Side-chain requirements of a nanobody designed against an actinomycete STAS domain

The target was a STAS domain-containing protein from Actinomycetes, and the chain studied may represent only one of its domains.

Target sequence: MLPLTDRPGWRAAGEISLLTRPAWERTLDRLARSDEETCHLELSAVTFVDVAGVSALAMTAQGLPQGRRIVLEEPPDTLRRVLDMFWPDLLSVEVMGR

Starting nanobody (VHH) sequence: QVQLVESGGGMVQPGGSLRLSCAASGFSFLMYPMSWVRRAPGKGPEWVSTIVGLGGNAYYADSVKGRFTISRDNAKNTLYLQMNSLKPEDTALYYCARVHVDRDDELTYDYWGQGTQVTVSS

A model of the two together, with the target as the first chain:
Amino acid sequence: MLPLTDRPGWRAAGEISLLTRPAWERTLDRLARSDEETCHLELSAVTFVDVAGVSALAMTAQGLPQGRRIVLEEPPDTLRRVLDMFWPDLLSVEVMGR
Amino acid sequence: QVQLVESGGGMVQPGGSLRLSCAASGFSFLMYPMSWVRRAPGKGPEWVSTIVGLGGNAYYADSVKGRFTISRDNAKNTLYLQMNSLKPEDTALYYCARVHVDRDDELTYDYWGQGTQVTVSS
């Protein structure tokens, strides 16, 4: 996970799965603790995300203070489909691309 | 190791109620949507209900809407199904299953319990 240089947020690459879950959760925790109104997750290099990884993101978004948003940039189709299926009303998450 | 153990099944008359439980262990229960799936005699598996980890979003098959309520206690790692107004067609082996998305992006279940029998007969 690398910090973005031109906007608040992080870039992920590879798989978000059981083996990488601790790194994913640390990134989400940093995002939740940020003072930024909007944080970005750049996901164009993410090749797979399991359902627990999507759940972690969704729960992080649900726990954000009022007015906070997460922008998902170029997420895998799996992530978008699972969010749409199980968290269709998650207003704090915006998907860009894909 | 992932383990799911169902209980609470039994025999009831039409119109009766039962509450099923599923004890989960070996994984981060909170992080997984969980489903009840049933298998009636001579039939394949039929999805009944799914609940996401936190915040209570629940989804139901049309055949059980208004009669069944799925819930979970994340502190006890336990999934529940409250079944009311039971009908003979609800007779089945009821399984607790962990939701999984496979590498082909299909929603499926990677772990199942052994099931608990519900029999609704007059």

The site on the target was largely helical. It combined a nonpolar surface, including Val51, Ala52, Ala56, Met59, Met85, Phe86 and the loop residues Phe48 and Trp87, with polar residues such as Glu15, Ser55, Thr78 and Arg81. Numbering is sequential along each chain and follows no antibody scheme.

In the starting nanobody, the CDR1 loop lay against the target from Val51 to Met59, CDR2 gathered mainly around Phe86, and CDR3 reached from Phe86 to Thr78, Phe48 and Glu15. Each candidate was made from, and compared with, the best design so far, termed the baseline. All structures and changes in affinity described here were computational predictions rather than experimental measurements.

1. The double replacement L30W/Y59M lowered predicted affinity. Binder Trp30 lay against target Met59, as the leucine had. In CDR2, the binder's new Met59 touched target Met85 and Phe86 but lacked the hydroxyl with which Tyr59 had hydrogen-bonded to the Phe86 backbone. Binder Met31 also shifted its packing from target Ser55 and Ala56 to Arg21. The lost hydrogen bond was a plausible cost, although the effects of the two replacements could not be separated. The starting design remained the baseline.

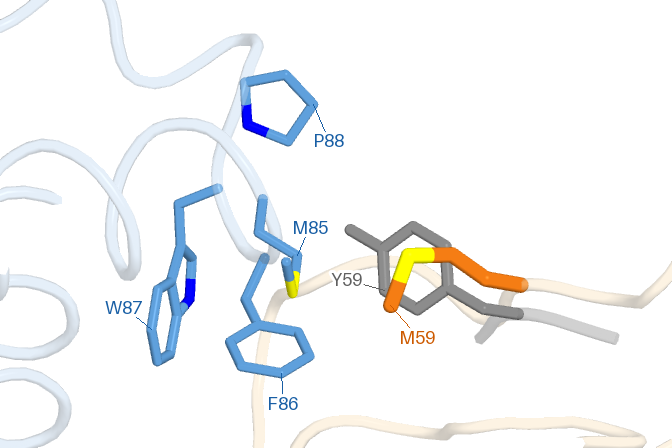
The Y59M replacement, with the old side chain in gray, the new one in orange, and target Met85, Phe86, Trp87 and Pro88 in blue. Only one of the repeated predictions is pictured each time, with dashes for its possible hydrogen bonds; the text goes by what most predictions agree on, which may be fewer bonds.

2. With Y32K, predicted affinity fell sharply. Tyr32 in CDR1 had rested on target Val51 and Ala52, whereas the lysine candidate could not be placed reliably on the target. A flexible, charged side chain was probably a poor substitute for an aromatic ring on this nonpolar patch, and tyrosine was kept.

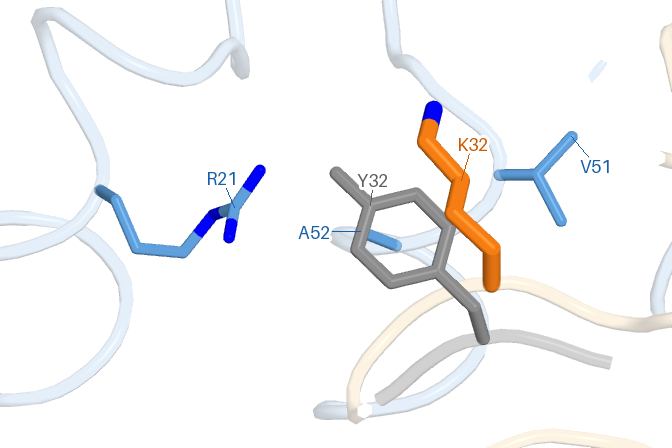
The Y32K replacement beside target Arg21, Val51 and Ala52.

3. M31L increased predicted affinity and became the baseline. Met31 in CDR1 had packed against target Ala52, Ser55 and Ala56. Leucine covered Ala52, Ala56 and Met59, while its backbone preserved the hydrogen bond to Ser55. The branched, less flexible side chain may have fitted this hydrophobic helical face at a smaller cost in conformational freedom.

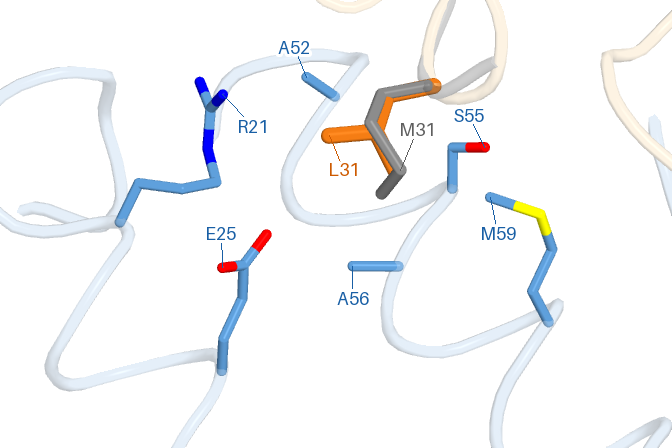
The M31L replacement among target Arg21, Glu25, Ala52, Ser55, Ala56 and Met59.

4. L31F left predicted affinity essentially unchanged. Phenylalanine reproduced the contacts of leucine with target Ala52, Ala56 and Met59, along with the backbone hydrogen bond to Ser55. The position appeared to accommodate a larger hydrophobic group without benefiting from it, and binder Leu31 stayed.

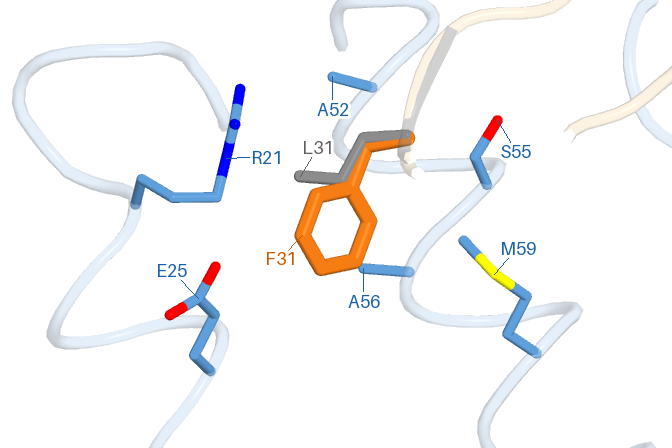
The L31F replacement near target Ala52, Ser55, Ala56 and Met59.

5. At the same position, L31N produced a large decrease in predicted affinity. Asparagine retained the backbone hydrogen bond to target Ser55 and the contact with Ala52, but lost Ala56 and Met59. Because asparagine is close to leucine in size, the result suggested a need for nonpolar character, which methionine, leucine and phenylalanine all supplied. The candidate was discarded.

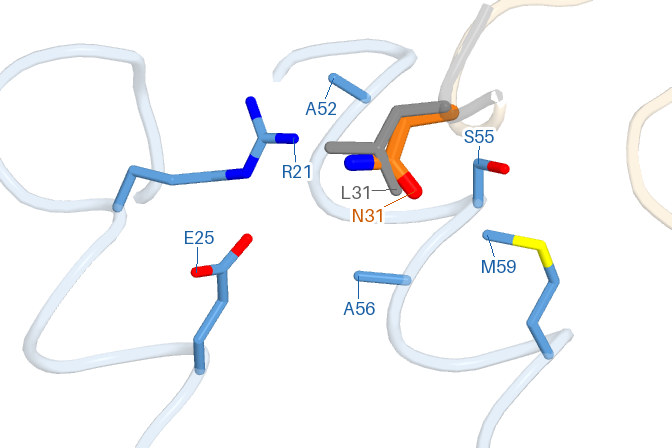
The L31N replacement near target Ala52, Ser55, Ala56 and Met59.

6. R103Y/D105P, in CDR3, made predicted affinity fall steeply. Tyr103 still touched target Phe48 but could not replace the salt bridge from Arg103 to Glu15. Pro105 leaned on target Arg81, whereas Asp105 had hydrogen-bonded to Thr78 and, through the backbone, to Arg81. Binder Val101 gained contact with target Val82. The polar losses probably outweighed this extra packing, though neither replacement could be blamed individually, and neither was kept.

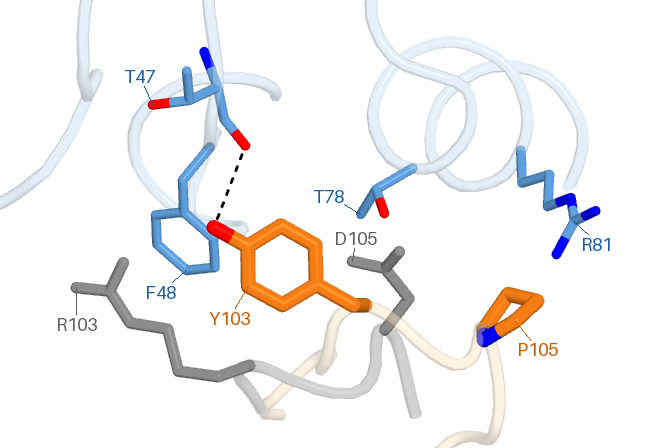
R103Y/D105P with target Thr47, Phe48, Thr78 and Arg81, the old binder superimposed on the new pose.

7. Under T50L, predicted affinity decreased, so threonine was retained. Both side chains at this CDR2 position packed against target Phe86, and the contacts therefore did not explain the difference. Greater hydrophobicity beside an aromatic ring was evidently no guarantee of improvement.

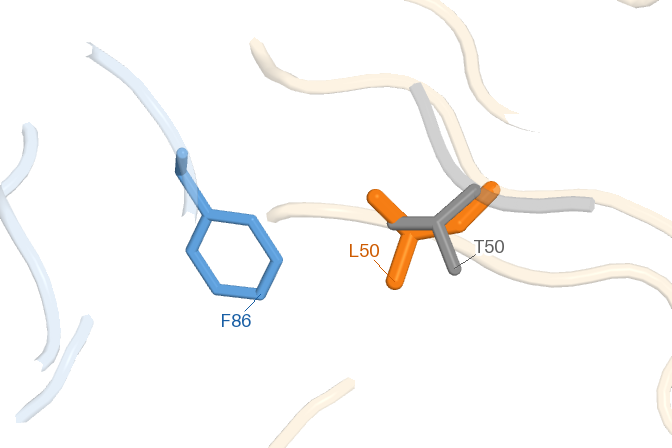
The T50L replacement next to target Phe86.

8. L107W reduced predicted affinity substantially and was not adopted. In the baseline, Leu107 of CDR3 touched target Met85, and tryptophan extended this contact to Phe86. Binder Gly55 gained a backbone hydrogen bond to target Gln62, and binder Asp105 a salt bridge to Arg81. However, binder Leu31 left target Met59, while binder Asn57 and Val99 lost their respective hydrogen bond and packing with Phe86. Such widespread changes suggested that the bulky indole had shifted the nanobody on its site.

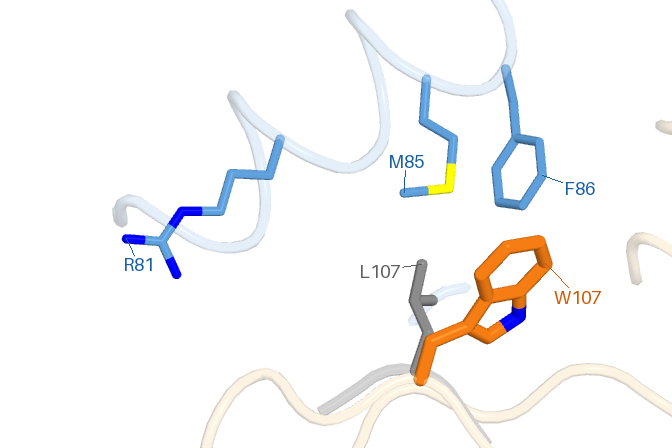
The L107W replacement with target Arg81, Met85 and Phe86.

9. For L30M/P33K, predicted affinity fell far below that of the baseline, which was retained. In CDR1, Leu30 had contacted target Met59, and Pro33 had sat against Val51 and Phe86. No dependable arrangement of the new complex emerged. Exchanging a rigid proline for a charged residue in hydrophobic surroundings seemed the likelier cause, but a contribution from L30M could not be excluded.

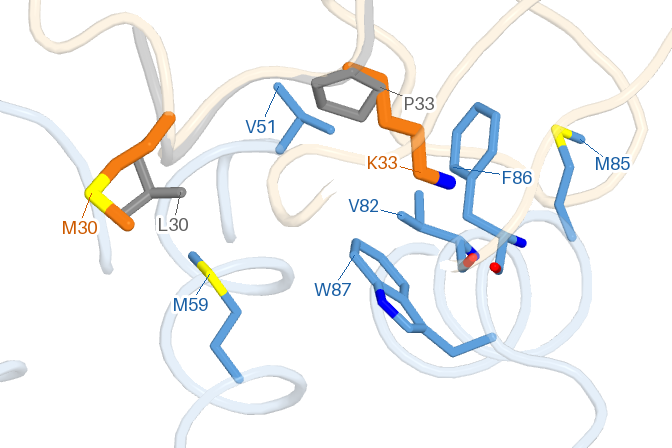
L30M/P33K superimposed on the earlier design's pose, with target Val51, Met59, Val82, Met85, Phe86 and Trp87.

10. H100F/D105G raised predicted affinity, and both CDR3 replacements entered the baseline. His100 had only grazed target Val51, and Phe100 made no persistent target contact. Gly105 gave up the aspartate's hydrogen bonds and merely brushed target Thr78, Arg81 and Met85. Elsewhere, binder Asp104 gained a backbone hydrogen bond to Arg81, binder Val101 moved from target Thr78 to Val82, and binder Leu31 lost target Met59. These contacts did not clearly account for the gain. The loop may have settled more favorably, through either replacement or both.

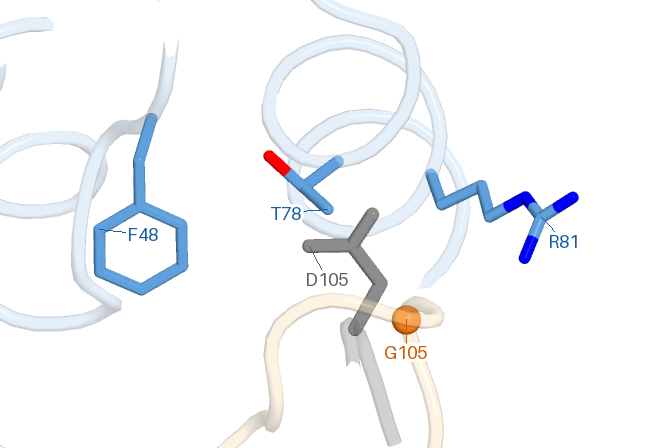
The D105G replacement with target Phe48, Thr78 and Arg81.

11. V52M brought a large fall in predicted affinity. Val52 in CDR2 had touched both Phe86 and Trp87 of the target, whereas methionine reached only Phe86. The hydrogen bond from binder Asn57 to the Phe86 backbone also disappeared, as did the packing of binder Tyr59 on that residue. The longer side chain probably disturbed its neighbors, and valine stayed in place.

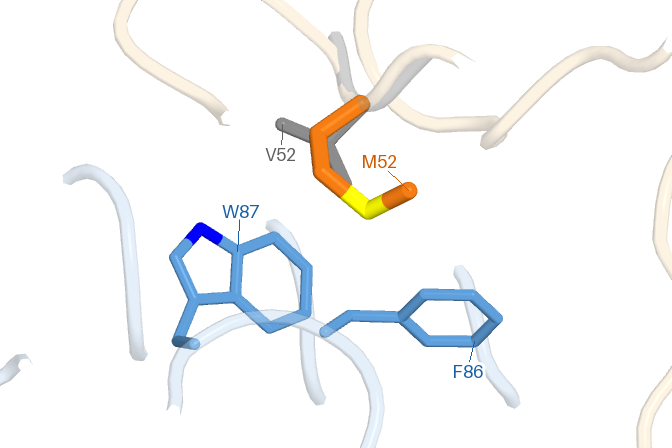
The V52M replacement beside target Phe86 and Trp87.

12. After N57L, predicted affinity was about the same. This CDR2 position exchanged a hydrogen bond to the backbone of target Phe86 for nonpolar contact with Trp87. The interactions may have been of similar value, and the baseline kept Asn57.

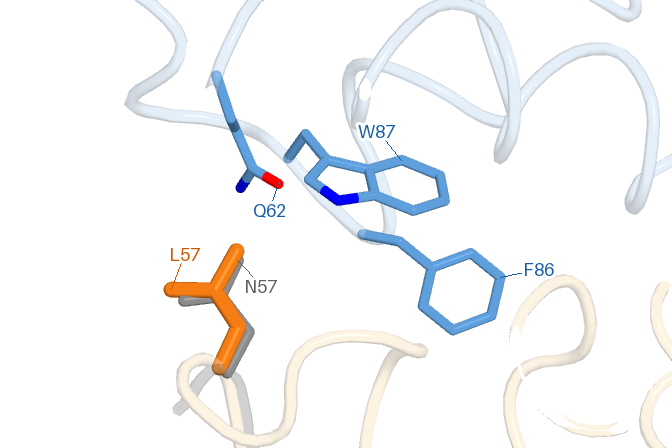
The N57L replacement with target Gln62, Phe86 and Trp87.

13. The pair R103G/G105Y decreased predicted affinity greatly and was set aside. Gly103 lost the arginine's salt bridge to target Glu15 and its packing on Phe48, and only skimmed Thr78. Tyr105 lay against target Asp77 and Arg81, engaging more than glycine had, but binder Val101 lost target Val51 and binder Asp104 lost its backbone hydrogen bond to Arg81. Removal of Arg103 was again a plausible cause, although the bulk of tyrosine may also have mattered.

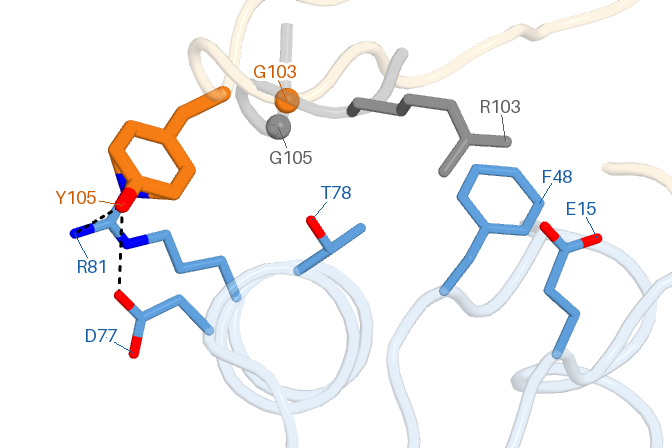
R103G/G105Y with target Glu15, Phe48, Asp77, Thr78 and Arg81.

14. With G105A, predicted affinity rose, giving a new baseline. Where glycine had made only glancing contact, alanine packed against target Asp77 and Thr78. Binder Val101 added contacts with target Phe48, Asp50 and Thr78, although binder Tyr32 left Val51 and binder Asp104 lost its backbone hydrogen bond to Arg81. The added methyl group probably filled a small space and may also have steadied CDR3.

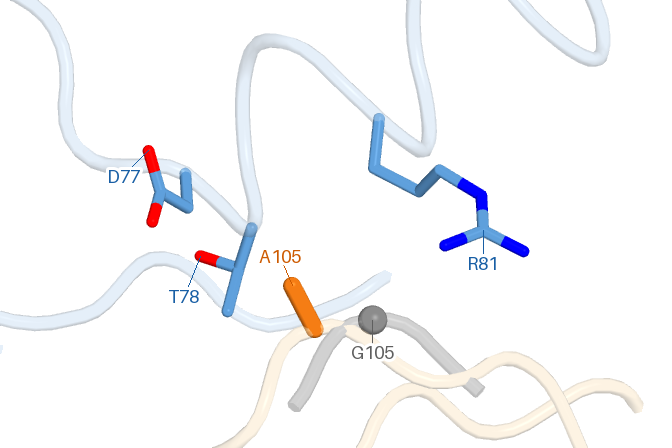
The G105A replacement beside target Asp77, Thr78 and Arg81.

15. V99P made no appreciable difference to predicted affinity and was not carried forward. Proline contacted target Phe86 from the start of CDR3, as valine had. Binder Tyr32 regained target Val51, while binder Leu107 lost the contact it then had with Phe86. Either compact, nonpolar residue appeared adequate here.

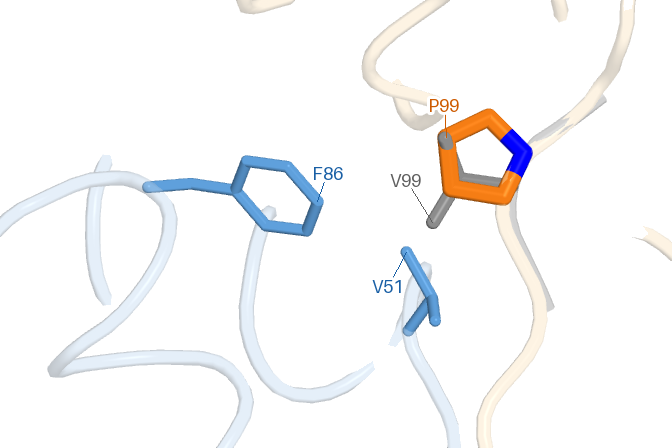
The V99P replacement with target Val51 and Phe86.

16. R103Y/E106Y caused predicted affinity to fall, and the baseline stood. Tyr103 packed against target Glu15 and Phe48 and formed a hydrogen bond to Glu15 in place of the salt bridge. Binder Glu106 had scarcely reached target Arg81, Tyr106 found no stable contact, and binder Leu107 lost its packing on Arg81. A neutral hydrogen bond may have been an incomplete substitute for charge pairing, but the accompanying replacement left this uncertain.

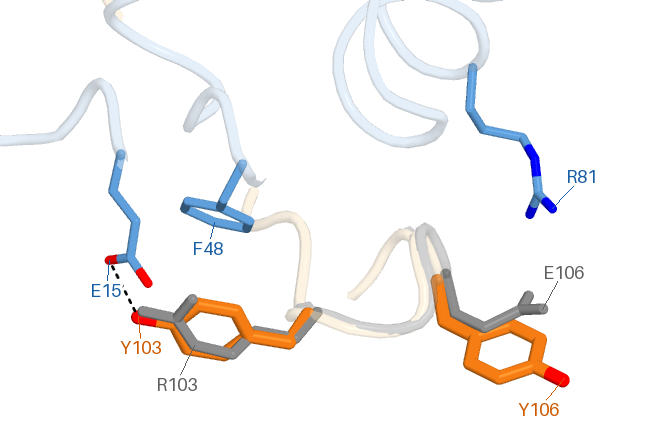
R103Y/E106Y with target Glu15, Phe48 and Arg81.

The best design was candidate 14, which differed from the starting nanobody by M31L/H100F/D105A. Its predicted affinity was far higher than at the start, and its interface was modelled with confidence.

Final sequence: QVQLVESGGGMVQPGGSLRLSCAASGFSFLLYPMSWVRRAPGKGPEWVSTIVGLGGNAYYADSVKGRFTISRDNAKNTLYLQMNSLKPEDTALYYCARVFVDRDAELTYDYWGQGTQVTVSS

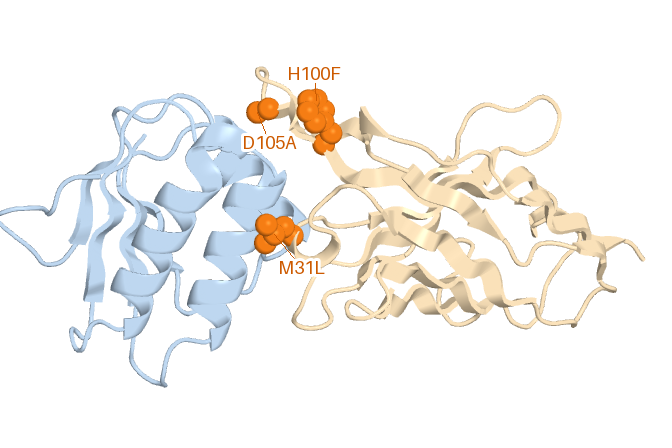
The whole final complex, with the target in pale blue, the binder in pale orange, and side chains that differ from the start as orange spheres.

Overall, the predictions favored nonpolar coverage of the target helix from Val51 to Met59, supplied by binder Leu30, Leu31, Tyr32, Pro33 and Leu54. Position 31 did best with leucine or phenylalanine. Asparagine there and lysine at 32 were strongly disfavored, as was a pair that placed lysine at 33.

Around target Phe86, the predictions favored keeping the modestly sized binder residues Thr50, Val52 and Leu107, since enlarging any of them lowered predicted affinity. Position 99 accepted valine or proline, and position 57 asparagine or leucine. Binder Tyr59, with its hydrogen bond to the target backbone, appeared worth preserving, although it was replaced only as part of a pair.

In the rest of CDR3, the favored arrangement placed Val101 among target Phe48, Val51, Thr78 and Val82, and a small alanine at 105 against Asp77 and Thr78. Binder Phe100 was retained without a demonstrated contribution of its own. Every candidate lacking Arg103 fared worse, though each carried a second replacement. With that reservation, the predictions favored keeping a long, positively charged side chain opposite target Glu15.